Biochemist: The target is the PRD domain of the GlcA/glcB genes antiterminator from Staphylococcus carnosus: EVRLTNEIINKSILIMEHDLKYKIDTNSIQYQRFIRHIQFLIRRLQKGEIIQVNDEFGNMLKAHYPLCYNIAVKIIKMMQQHLDVEVYEAELIYLTLHINHFTQQNEKN

The starting nanobody, numbered sequentially, is: QWQLVESGGGLVQAGGSLRLSCTASGFTSPPDIMGWYRQTAGNEREWVAFILVDGRTSYADSVKGRFTISRDNAKNTVYLQMNSLKPEDTAVYYCAALRSLDETVYQYWGQGTPVTVSS

Co-folded model of the target and the binder:
Amino acid sequence: EVRLTNEIINKSILIMEHDLKYKIDTNSIQYQRFIRHIQFLIRRLQKGEIIQVNDEFGNMLKAHYPLCYNIAVKIIKMMQQHLDVEVYEAELIYLTLHINHFTQQNEKN
Amino acid sequence: QWQLVESGGGLVQAGGSLRLSCTASGFTSPPDIMGWYRQTAGNEREWVAFILVDGRTSYADSVKGRFTISRDNAKNTVYLQMNSLKPEDTAVYYCAALRSLDETVYQYWGQGTPVTVSS
Repeated sequence: EVRLTNEIINKSILIMEHDLKYKIDTNSIQYQRFIRHIQFLIRRLQKGEIIQVNDEFGNMLKAHYPLCYNIAVKIIKMMQQHLDVEVYEAELIYLTLHINHFTQQNEKN
Repeated sequence: QWQLVESGGGLVQAGGSLRLSCTASGFTSPPDIMGWYRQTAGNEREWVAFILVDGRTSYADSVKGRFTISRDNAKNTVYLQMNSLKPEDTAVYYCAALRSLDETVYQYWGQGTPVTVSS
């Protein structure tokens, strides 16, 4: 459980570093927020909790933030394989927003 | 604590204009996405327009060129300028907001503001 969560986190970071083309500082507040996001996402999946978000937001994010959206898709696919669960569109939308915040904070640094 | 309050609805003649406002209160930071949906009796709620915190916009095909969405992040307020109104724009207009936190995401709805476009 803890080992599986850490494996998912580590693979998520590798996907982000590869697609964003920079090394993520594991001491940063942005890293800590991303880890928290992934931990709560896994927790919702294990409890069968579903967040409610209209899918029209997804189309807008895909159109305007395609890099963040594609990273989110890769991370979700990896999670589905490790957890053997289906992850719904709302989590993809939410993760895309988080990755976008991550990139915006790093640009301002 | 968190709420969306719409205003600006009313009765207008076809070809006229209205400006809707929606203020988000109780938030410590601007919502990631704000926007508008509309609903007519007996139908599902229809998306109208979204605006991101960075100002990028998207519109439903039925309103492109007639409606303009904008936001004032300092006031946590979103506006919908509705021009060249048609009777088919008659609906209750709902403000929506999406706020992303580290541990979850919240979607908020206003109570709605009715718009009637007479022929």

All structures and binding outcomes here are computed predictions, not measurements.

What does T57S do in the binder's CDR2?

Structural biologist: T57 hydrogen-bonds through its backbone to target H64. The mutant is level with the start by the score, so the start remains the baseline. Serine keeps that bond, which probably needs no help from threonine's methyl group.

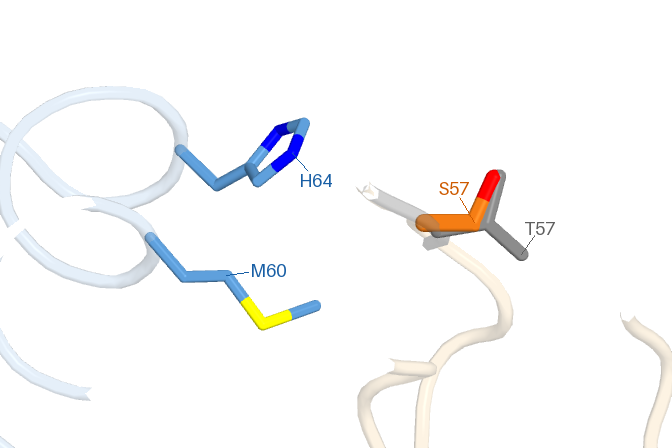
T57S beside target M60 and H64, with the old side chain gray, the new one orange and target residues blue. These views use one predicted model apiece and draw its polar contacts as dashes; the text counts only contacts that most of the models share.

Biochemist: And L101M, in CDR3?

Structural biologist: L101 bonds to target Y94 through its backbone. The score is essentially unchanged, and the baseline stays. Methionine preserves the bond, and neither side chain appears to add much.

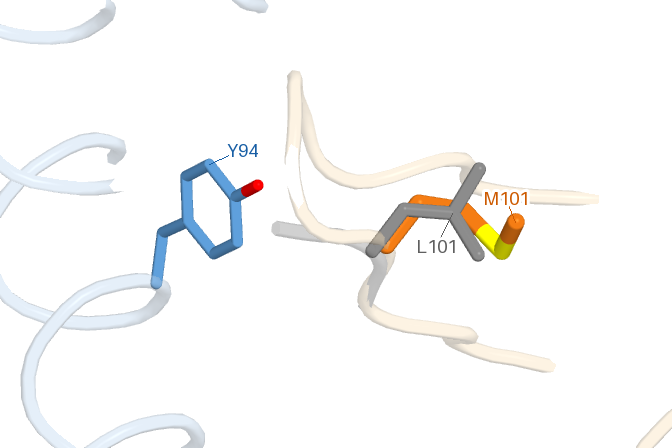
L101M with target Y94.

Biochemist: What about L98V/S100A/L101D?

Structural biologist: L98 rests against target V53, F57 and L97, S100 against target Y94 and L97, and L101 has its backbone bond. This mutant is slightly inferior by the score and is dropped. V98 retains only target F57, A100 only L97, and D101 grazes target H37 and H98. Reduced packing may be the cost, though no single mutation can be blamed.

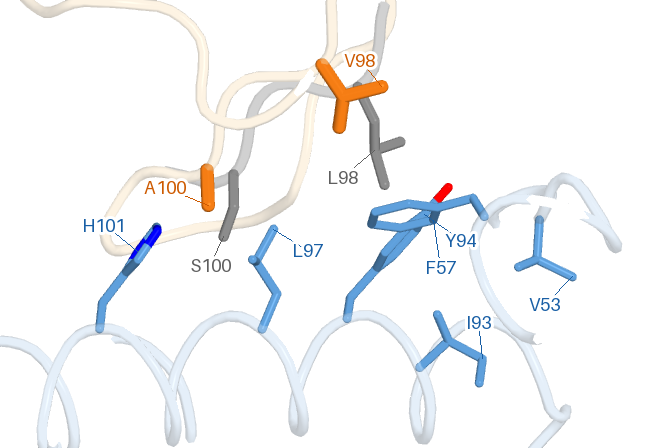
L98V and S100A among target V53, F57, Y94 and L97.

Biochemist: How does R56K/V105L fare?

Structural biologist: R56 lies against target H64 and bonds to its backbone, while V105 touches target I51, V53 and Y94. By the score the pair is superior, and it becomes the baseline. K56 keeps the packing without the bond, and L105 additionally reaches target I93. The longer leucine plausibly fills this hydrophobic patch better, but the lysine could also contribute.

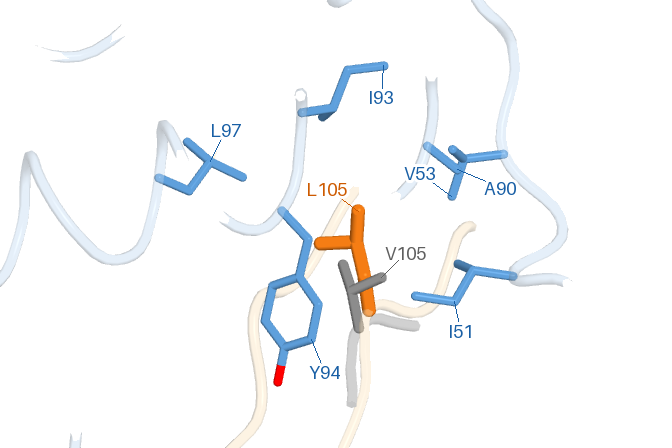
V105L among target I51, V53, I93 and Y94.

Biochemist: What happens with D32S/I33M/T104V?

Structural biologist: In CDR1, D32 touches target L97 and hydrogen-bonds to target H101, and I33 meets target F57 and M60. In CDR3, the T104 backbone bonds to target Y94. The result is far inferior by the score and is discarded. The binder can no longer be placed reliably, so contacts cannot tell us which mutation does the harm.

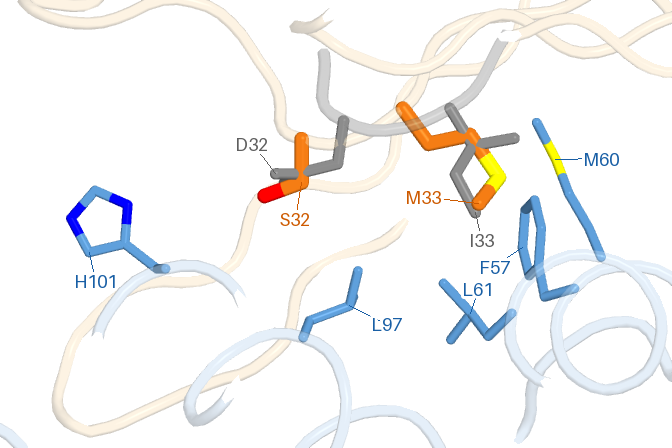
I33M and D32S with target F57, M60, L97 and H101.

Biochemist: And T57S on this baseline?

Structural biologist: T57 still makes its backbone bond to target H64. The score shows a near tie, so threonine stays. Serine again holds the bond, suggesting these small hydroxyl residues are interchangeable here.

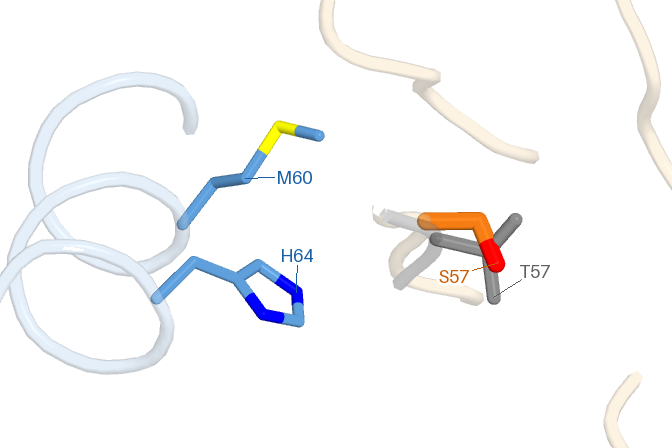
T57S near target M60 and H64.

Biochemist: What comes of L52V/L98S?

Structural biologist: L52, in CDR2, sits against target M60, H64 and Y65, and L98 against target V53 and F57. Far inferior by the score, this mutant is set aside. Its placement is too uncertain to assign contacts. Shortening one leucine and making the other small and polar may remove hydrophobic support from two loops at once.

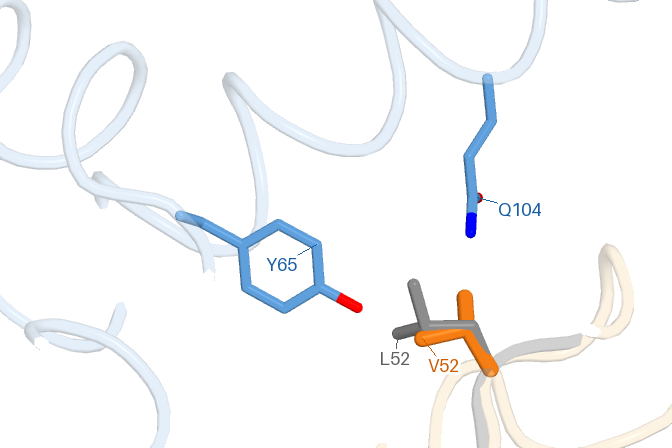
L52V with target Y65 and Q104, the old binder overlaid on the new pose.

Biochemist: How about T57H/S100A/L101D?

Structural biologist: The T57 and L101 backbones bond to target H64 and Y94 respectively, and S100 touches target L97. The mutant is far superior by the score and takes over as the baseline. H57 keeps its bond, A100 touches target L97 and H98, and the D101 backbone bonds to that same H98. Binder D102 gains packing and a backbone bond with target H37, so CDR3 may be seated better. Yet S100A/L101D is slightly inferior alongside L98V on the starting design, so H57 or the changed background may matter.

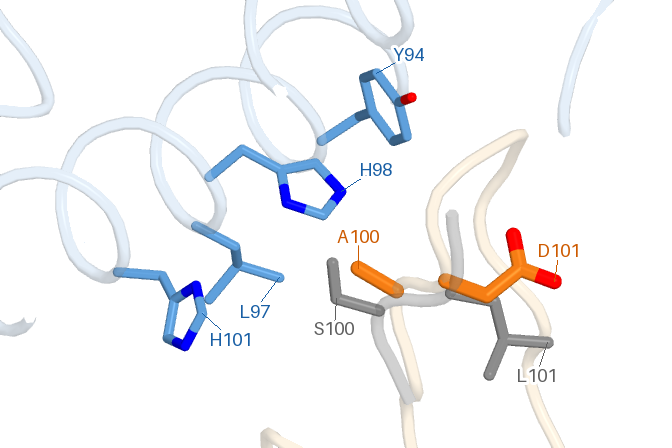
S100A and L101D with target Y94, L97, H98 and H101.

Biochemist: What does L98W/Q107F do?

Structural biologist: Both original CDR3 residues touch target V53 and F57, and Q107 also hydrogen-bonds to the backbone and side chain of target N54. By the score the mutant is far inferior, and it is not kept. W98 contacts only target F57, and F107 only target Q52. Phenylalanine cannot replace glutamine's hydrogen bonds, and tryptophan may be too bulky, but their effects are not separated.

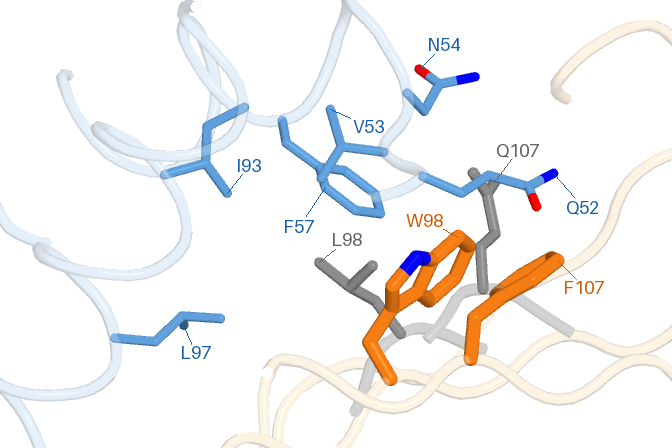
L98W and Q107F near target Q52, V53, N54 and F57.

Biochemist: And L98V/L105V?

Structural biologist: L98 meets target V53 and F57, and L105 meets target I51, V53, I93 and Y94. The mutant is comparable by the score, and both leucines remain. V98 gives up target V53 and V105 gives up I93. Those contacts seem dispensable here, which tempers my earlier explanation for V105L.

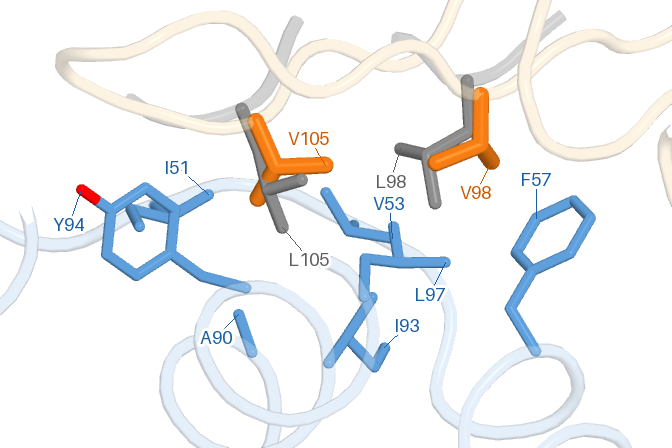
L105V and L98V among target I51, V53, F57, I93 and Y94.

Biochemist: What about Y106R?

Structural biologist: Y106, in CDR3, has no lasting contact with the target. The score hardly moves, and the baseline stands. Arginine only brushes target Y94, so this position probably contributes little to the interface.

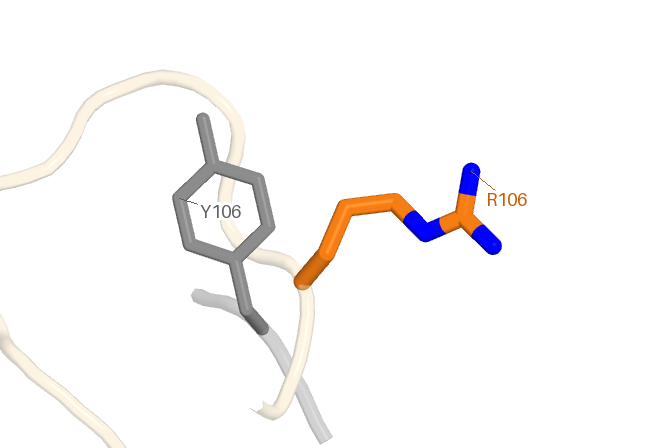
Y106R, with no target residue near enough to draw.

Biochemist: How does H57S/D101T/Y106R compare?

Structural biologist: The H57 and D101 backbones bond to target H64 and H98 respectively, while Y106 has no steady partner. This combination is inferior by the score and is dropped. S57 keeps its bond, the T101 backbone switches to target Y94, and R106 stays unengaged. Since Y106R alone is neutral, the loss probably arises at binder position 57, 101 or both.

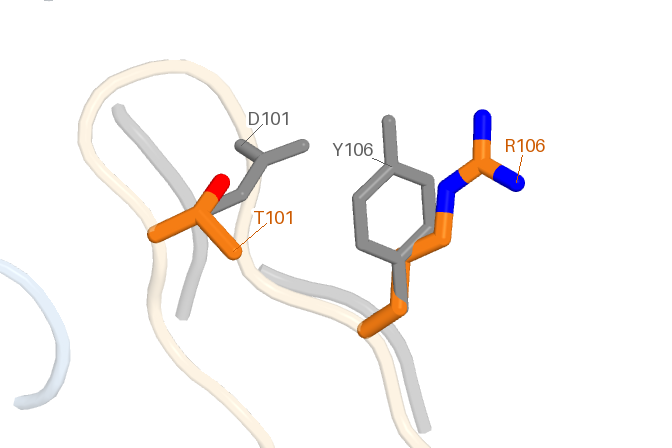
D101T and Y106R, with no target residue within drawing range.

Biochemist: What happens with T104F?

Structural biologist: T104 now only grazes target R44, I51 and Y94. This single mutation proves superior by the score and joins the baseline. F104 lies against target R44 and I51, probably because its broad ring covers surface that threonine can scarcely reach.

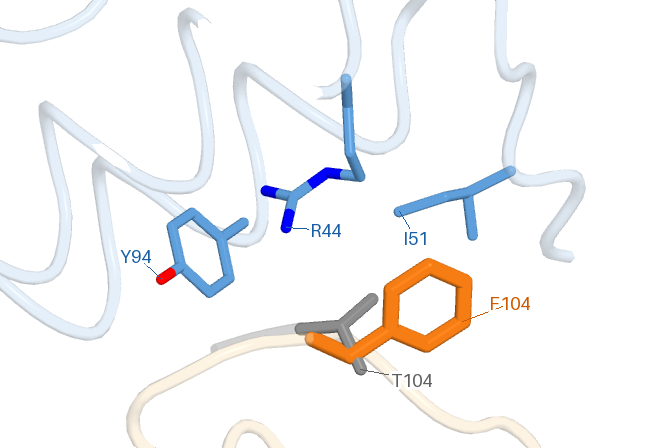
T104F with target R44, I51 and Y94.

Biochemist: And H57T/Y106R?

Structural biologist: H57 has its backbone bond to target H64, and Y106 still lacks a steady contact. The mutant comes out far inferior by the score, leaving the baseline in place. T57 keeps the bond and R106 finds no partner, while binder Y37 loses hydrogen bonds to target N54 and E56. The earlier neutrality of Y106R points to losing histidine as the cause, although the contacts at that position do not explain why.

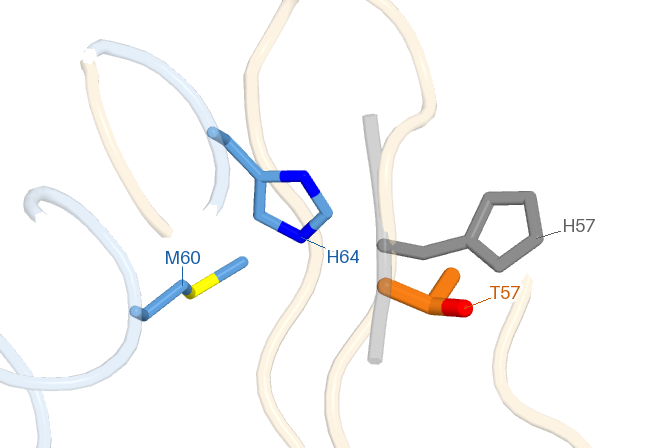
H57T beside target M60 and H64.

Biochemist: Which design is best overall?

Structural biologist: The one carrying R56K/T57H/S100A/L101D/T104F/V105L, which is far superior to the start by the score and has a confidently predicted interface: QWQLVESGGGLVQAGGSLRLSCTASGFTSPPDIMGWYRQTAGNEREWVAFILVDGKHSYADSVKGRFTISRDNAKNTVYLQMNSLKPEDTAVYYCAALRADDEFLYQYWGQGTPVTVSS

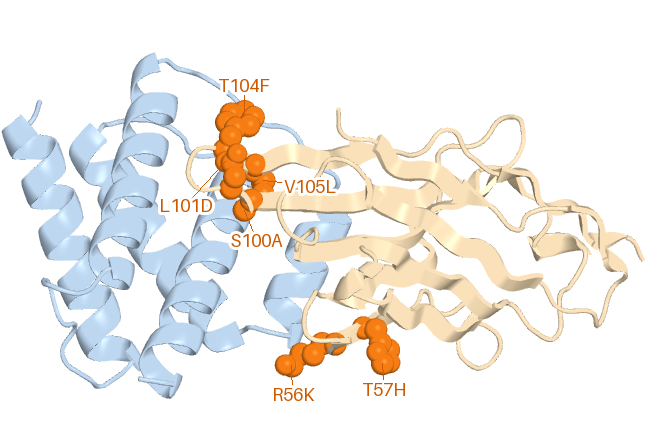
The final complex, with the target pale blue, the binder pale orange and side chains that differ from the start as orange spheres.

Biochemist: So what does this target want from a binder?

Structural biologist: The predictions favor hydrophobic cover on two patches. Binder I33, F50 and L52 cover the stretch from target F57 to Y65. In CDR3, aliphatic residues at 98 and 105, leucine or valine, meet the surface around target V53, F57 and Y94, and phenylalanine at 104 extends the cover to target R44 and I51.

Polar contacts surround these patches: binder Y37 and Q107 bond to target N54, binder D54 to Y65 and S58 to H64, and binder D102 forms salt bridges with target R33 and R36. Histidine at binder position 57 is favored in company with A100 and D101, while position 106 seems tolerant.

The predictions argue against shrinking binder L52 and L98 together, placing large aromatics at both 98 and 107, combining D32S/I33M/T104V and, probably, trading H57 for a small hydroxyl side chain.